# Fitting a Minibinder to the Methyltransferase RsmD

An arginine with glutamates for neighbours marked our site, a positive charge in acidic company, not far from an aromatic patch. It belonged to our target, the 16S rRNA methyltransferase RsmD from Thermoflavifilum.

Here was the target: MRIISGSWKGRKFSPPAGFRSRPTSDRAKEGLFNILQHRLDLSGMEALDLFAGTGSVGYELASRGAQRVVMVDHHRKVVQFIQQQIRQWGMTTCEAIQADAWYFIKHTPEKFDLIFADPPYEMEDVRLLPDTILQHGLLKKDGWLVLEHIAQIHFDHHPHLMFSRRYGKTMFSFFRDQPQSSSEPLSAPNS

And here was our 64-residue starting binder: DEILRRLRRYLRFLRDSAEARRRVRRRGESRAERDEFERFMRARERNEREQFLWNVARALERRR

Every structure and outcome here was computed, and none was measured in an assay. Each mutant was built on the best design so far, which I'll call the template. Swapped residues always belonged to the binder, and the residues they touched to the target.

## 1. Glu36→Ile

Let's begin on the binder's second helix, where Glu36 lay against Tyr103 and hydrogen-bonded to it through the backbone. Glu36→Ile, placed in the template, seemed unfavorable to predicted binding. Isoleucine found no lasting partner, so losing Tyr103 was the likely cost.

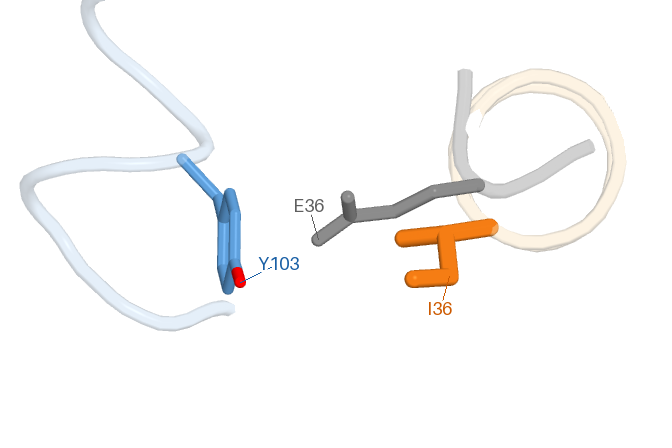
Glu36→Ile, with the old side chain gray, the new one orange and target Tyr103 blue. Here and below, any dashes link polar atoms that lie close in one sampled model; a bond that most other predictions lack is treated as absent in the text.

## 2. Phe40→Leu

One turn along, Phe40 nestled among Tyr103, Phe104, His107 and Thr108. Binding was modelled for Phe40→Leu, which hurt it badly. No reliable pose emerged, but leucine was presumably a poor substitute for a broad ring among aromatic neighbours.

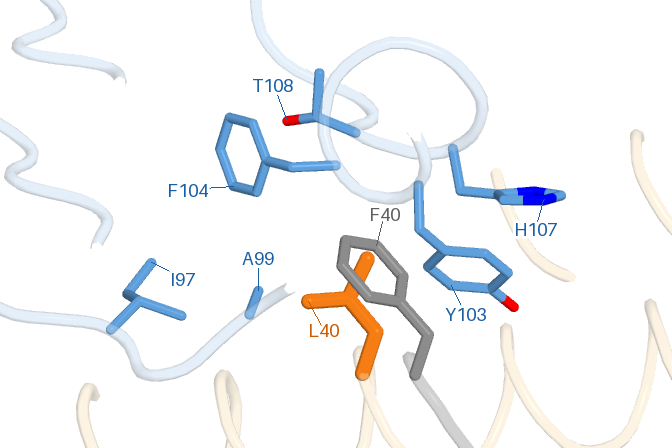
Phe40→Leu beside target Tyr103, Phe104, His107 and Thr108.

## 3. Phe37→His, Phe40→Asn and Asn55→His

Besides Phe40 in its aromatic patch, this mutant changed Phe37, which touched His107 and Tyr103, and Asn55, which hydrogen-bonded to Thr92's backbone. The swaps yielded a far looser predicted binder, with no dependable pose. I suspect the lost ring at position 40, though nothing separated the three effects.

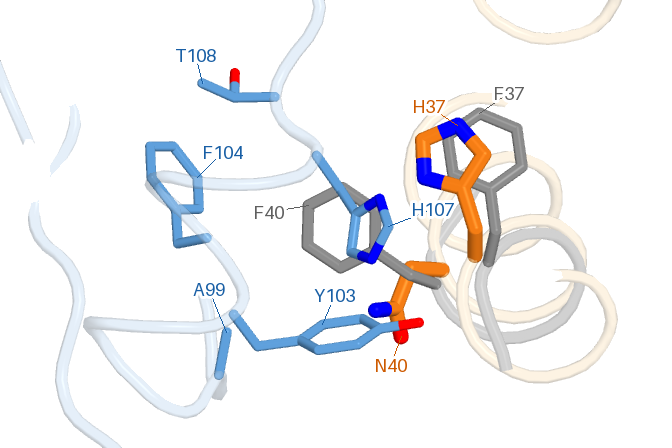
Phe40→Asn and Phe37→His, overlaid on the earlier pose near target Tyr103, Phe104 and His107.

## 4. Phe13→Met and Arg44→Lys

Phe13, on the first helix, rested on Pro109 and Glu110. Arg44, on the second, formed salt bridges with Glu95 and Glu110 and touched Ile97 and Phe104. Put simply, the pair was predicted to make the binder stick much less tightly. Its placement was uncertain, and either swap could have been responsible.

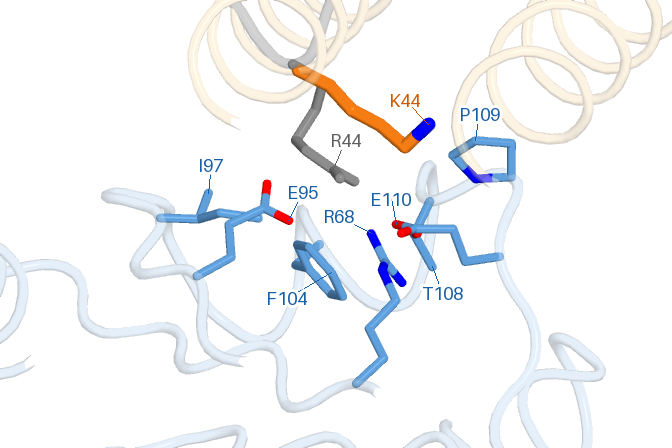
Arg44→Lys, overlaid on the earlier pose near target Arg68, Glu95 and Glu110.

## 5. Ala20→Lys

Ala20, on the first helix, only grazed Pro109. When lysine went in, predicted affinity rose sharply, and this mutant became the template. Lys20 hydrogen-bonded to Lys106's backbone and leaned on His107, so its reach probably helped. Elsewhere, binder Gln51 gained a hydrogen bond to Thr92, while binder Asn47 lost one to Glu95.

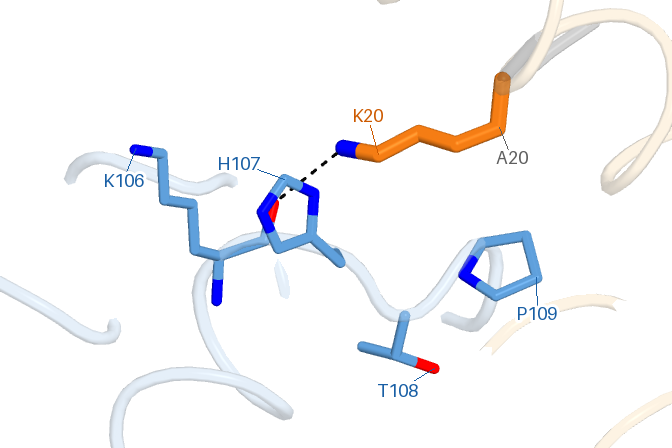
Ala20→Lys beside target Lys106, His107 and Pro109.

## 6. Phe13→Leu and Asp16→Asn

Both original residues sat against Pro109, with Phe13 also covering Glu110. Together, the swaps seemed strongly unfavorable to computed binding. There was no trustworthy pose, but aromatic rings stack well on proline, and leucine may have given that up.

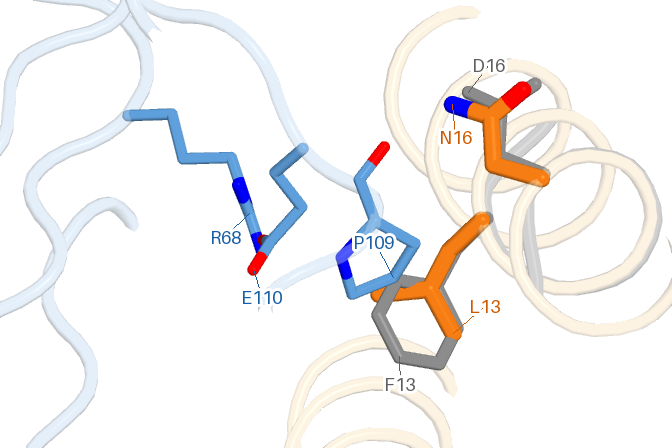
Phe13→Leu and Asp16→Asn, overlaid on the earlier pose near target Pro109 and Glu110.

## 7. Lys20→Asn

Lys20, remember, reached Lys106 and His107. Binding was computed for Lys20→Asn, which hurt it. Asparagine bonded to His107's backbone instead and touched Pro109, and binder Asn47 regained Glu95. Apparently these did not make up for lysine's reach or charge.

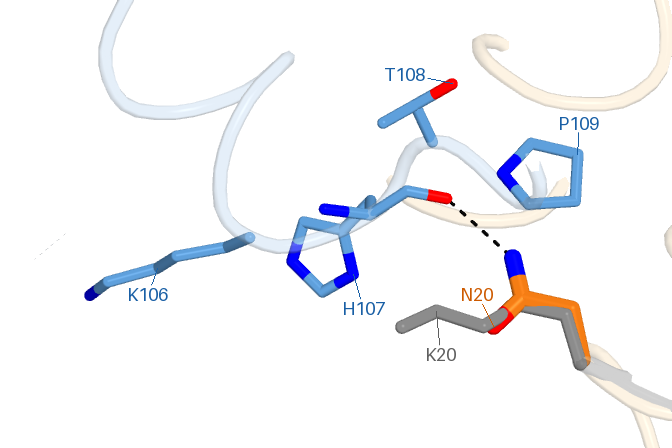
Lys20→Asn beside target Lys106, His107 and Pro109.

## 8. Phe13→Asp

Here the ring over Pro109 and Glu110 was changed alone. Phe13→Asp yielded a much looser binder in the prediction, with no settled pose. Aspartate likely both removed packing surface and brought negative charge toward Glu110.

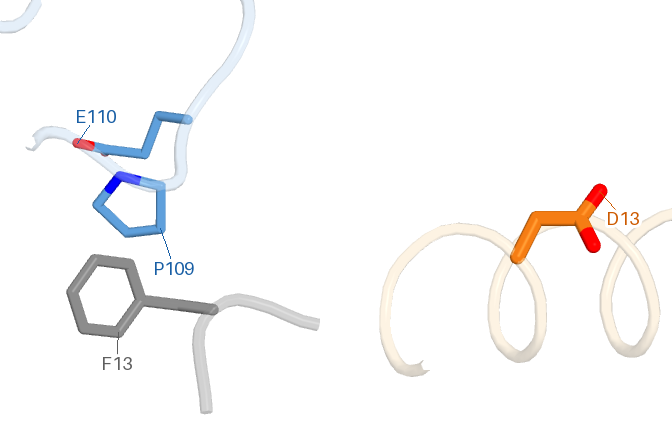
Phe13→Asp, overlaid on the earlier pose near target Pro109 and Glu110.

## 9. Glu36→Leu and Phe37→Ala

Both old residues contacted Tyr103, and Phe37 also lay against His107. In short, the modelled binder stuck far less tightly. Leu36 spread across Ala99, Tyr103 and Phe104, but Ala37 held nothing steadily, and binder Arg9 and Arg12 lost Arg68 and Glu46, respectively. The added packing apparently could not cover those losses.

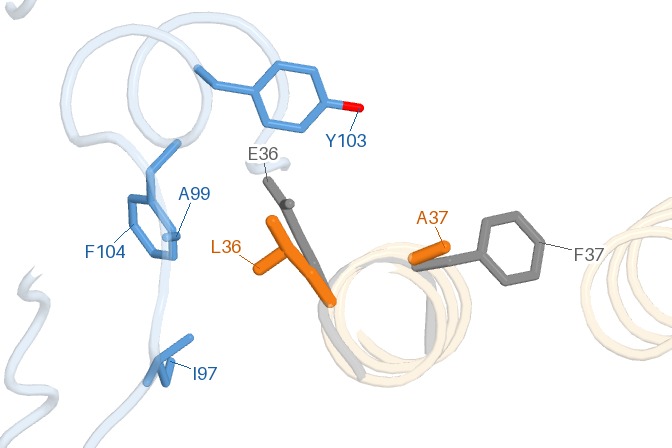
Glu36→Leu and Phe37→Ala near target Ala99, Tyr103 and Phe104, with the old binder overlaid on the new pose.

## 10. Arg44→Lys

Arg44 bridged Glu95 and Glu110 and touched Ile97, close to Arg68. When lysine replaced it, expected affinity fell steeply. Yet lysine kept all those partners, so the local contacts did not explain the drop. Farther off, binder Asp16 lost Pro109 and binder Trp54 lost Met91, perhaps reflecting a shifted fit.

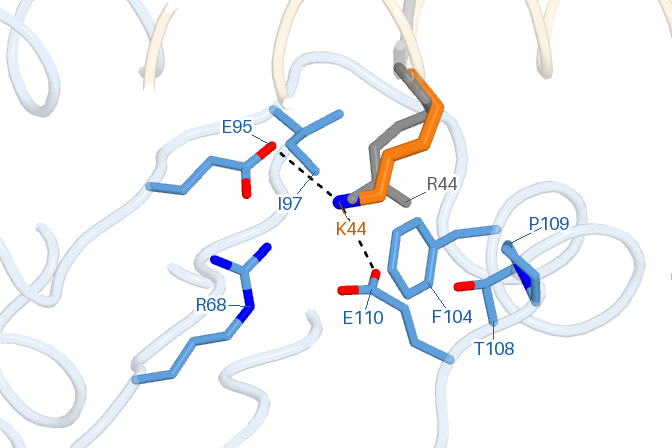
Arg44→Lys among target Arg68, Glu95, Ile97 and Glu110.

## 11. Phe37→Leu, Asn47→Val and Asn55→Ser

Along the second helix, Phe37 met Tyr103 and His107, Asn47 skimmed the strand from Glu95 to Ile97, and Asn55 bonded to Thr92. The trio seemed favorable to predicted binding and gave us a new template.

Val47 settled on Ile97, while Leu37 and Ser55 kept their packing without the hydrogen bonds. Binder Glu36 gained a salt bridge to Lys106, and binder Arg44 lost its bridge to Glu95. Pairing hydrophobic valine with isoleucine plausibly helped, but no swap was isolated.

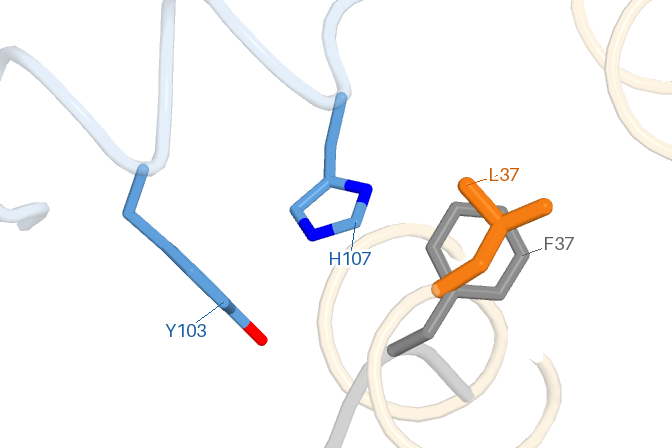
Phe37→Leu beside target Tyr103 and His107.

## 12. Phe40→Leu and Arg58→Gln

Phe40 still occupied the aromatic patch, and Arg58, late in the second helix, touched Thr92. Binding was modelled for the pair, which hurt it severely. No convincing pose remained, echoing what Phe40→Leu had done alone.

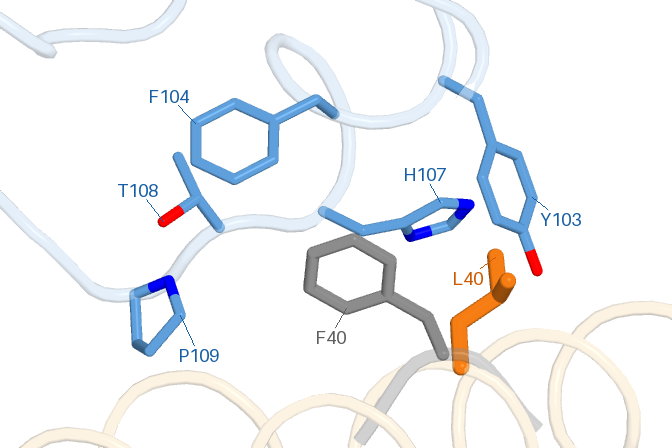
Phe40→Leu, overlaid on the earlier pose near target Tyr103, Phe104 and His107.

## 13. Glu48→Thr

Glu48, on the second helix, paired with Arg68 but sat near the like charges of Glu95 and Glu110. Threonine yielded a predicted binder about equal to the template, which stayed. Thr48 hydrogen-bonded to Glu95, binder Arg44 recovered its bridge there, and binder Gln51 lost its bond to Cys94. Gains and losses probably cancelled.

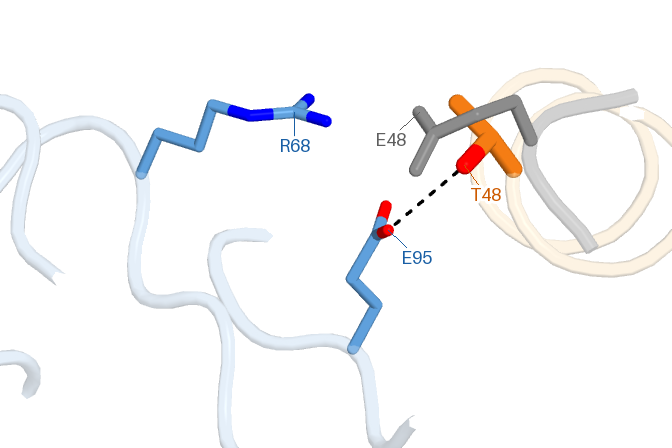
Glu48→Thr beside target Arg68 and Glu95.

## 14. Leu37→Phe and Arg44→Tyr

Leu37 touched His107, while Arg44 met Ile97 and Glu110, near Arg68. Put simply, these swaps were predicted to make the binder stick more tightly, and both entered the template.

Tyr44 lay across Ile97, Phe104 and Thr108 through Glu110, hydrogen-bonding to Thr108 and Glu110. Phe37 restored the backbone bond to Tyr103, though binder Glu36 lost Lys106 and His107. Tyrosine may have filled the space without repelling Arg68, but the credit belonged to the pair.

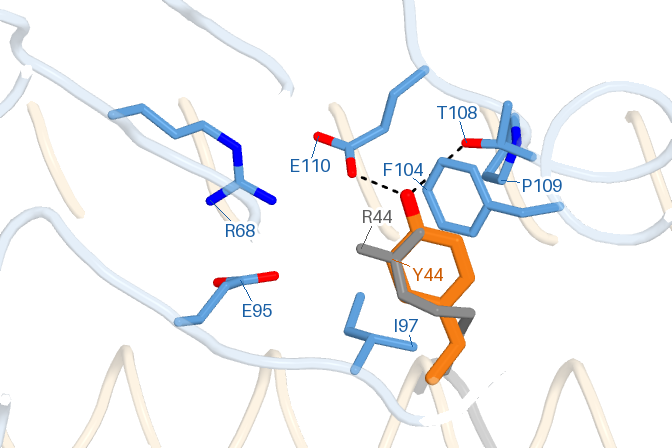
Arg44→Tyr among target Arg68, Ile97, Phe104, Thr108 and Glu110.

## 15. Arg12→Lys, Phe37→Leu and Tyr44→Ile

Arg12, on the first helix, formed a salt bridge with Glu46, and Phe37 and Tyr44 held the contacts I just described. When all three swaps went in, computed affinity fell a long way. Lys12 had no stable partner, Leu37 lost Tyr103, and Ile44 kept only Ile97 and Pro109. Since Leu37 had been tolerated earlier, the other two were likelier causes.

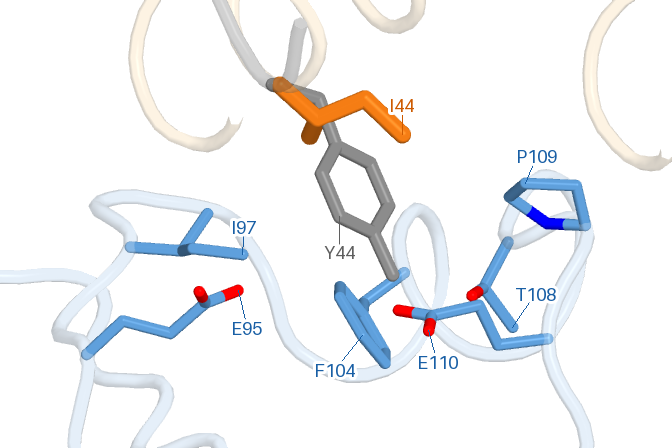
Tyr44→Ile among target Ile97, Phe104, Pro109 and Glu110.

## 16. Arg6→Lys

Arg6, early in the first helix, hydrogen-bonded to Thr92's backbone and side chain. With lysine there, predicted affinity held, and the template stayed. Lys6 merely brushed Thr92, suggesting those bonds had contributed little.

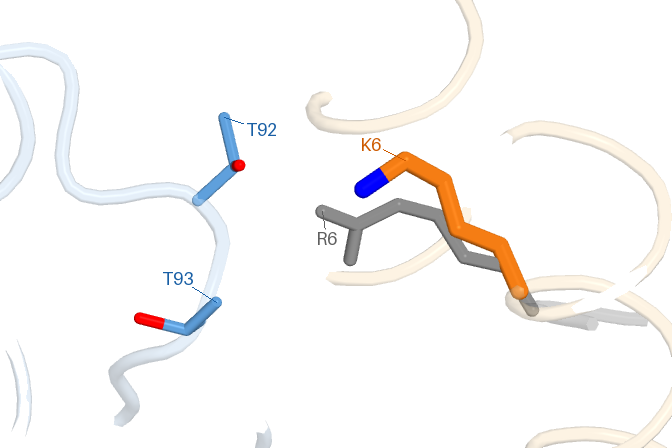
Arg6→Lys beside target Thr92 and Thr93.

## What the target wanted

The best design was mutant 14, carrying Ala20→Lys, Arg44→Tyr, Asn47→Val and Asn55→Ser. Its interface was confidently modelled, and its predicted binding was far better than the starting binder's.

Here was its sequence: DEILRRLRRYLRFLRDSAEKRRRVRRRGESRAERDEFERFMRAYERVEREQFLWSVARALERRR

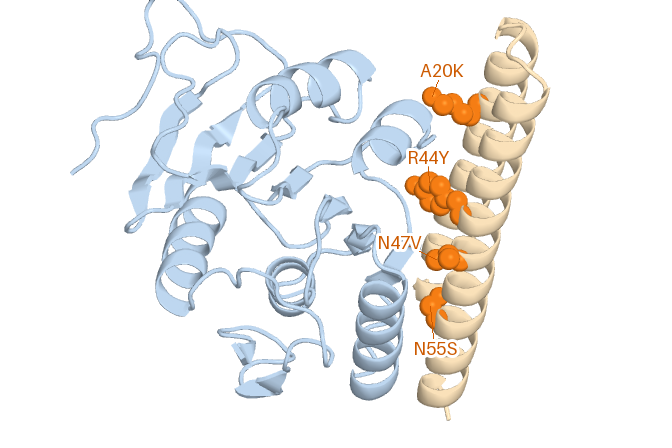
The final complex, with the target pale blue, the binder pale orange and the changed side chains as orange spheres.

So what should you take home? The predictions favored aromatic rings at the heart of the interface: binder Phe40 among target Tyr103, Phe104 and His107, and binder Phe13 over target Pro109. They also favored binder Tyr44, introduced alongside Phe37, offering both packing and hydrogen bonds to target Thr108 and Glu110.

Around that core, they preferred a long lysine at binder position 20 and, less certainly, a hydrophobic valine at 47. Positions 6 and 48 each tolerated the swap tried. What the predictions argued against was removing the rings at 13 or 40, placing isoleucine at 36, or assuming that lysine could stand in for arginine at 44 just because the charge matched.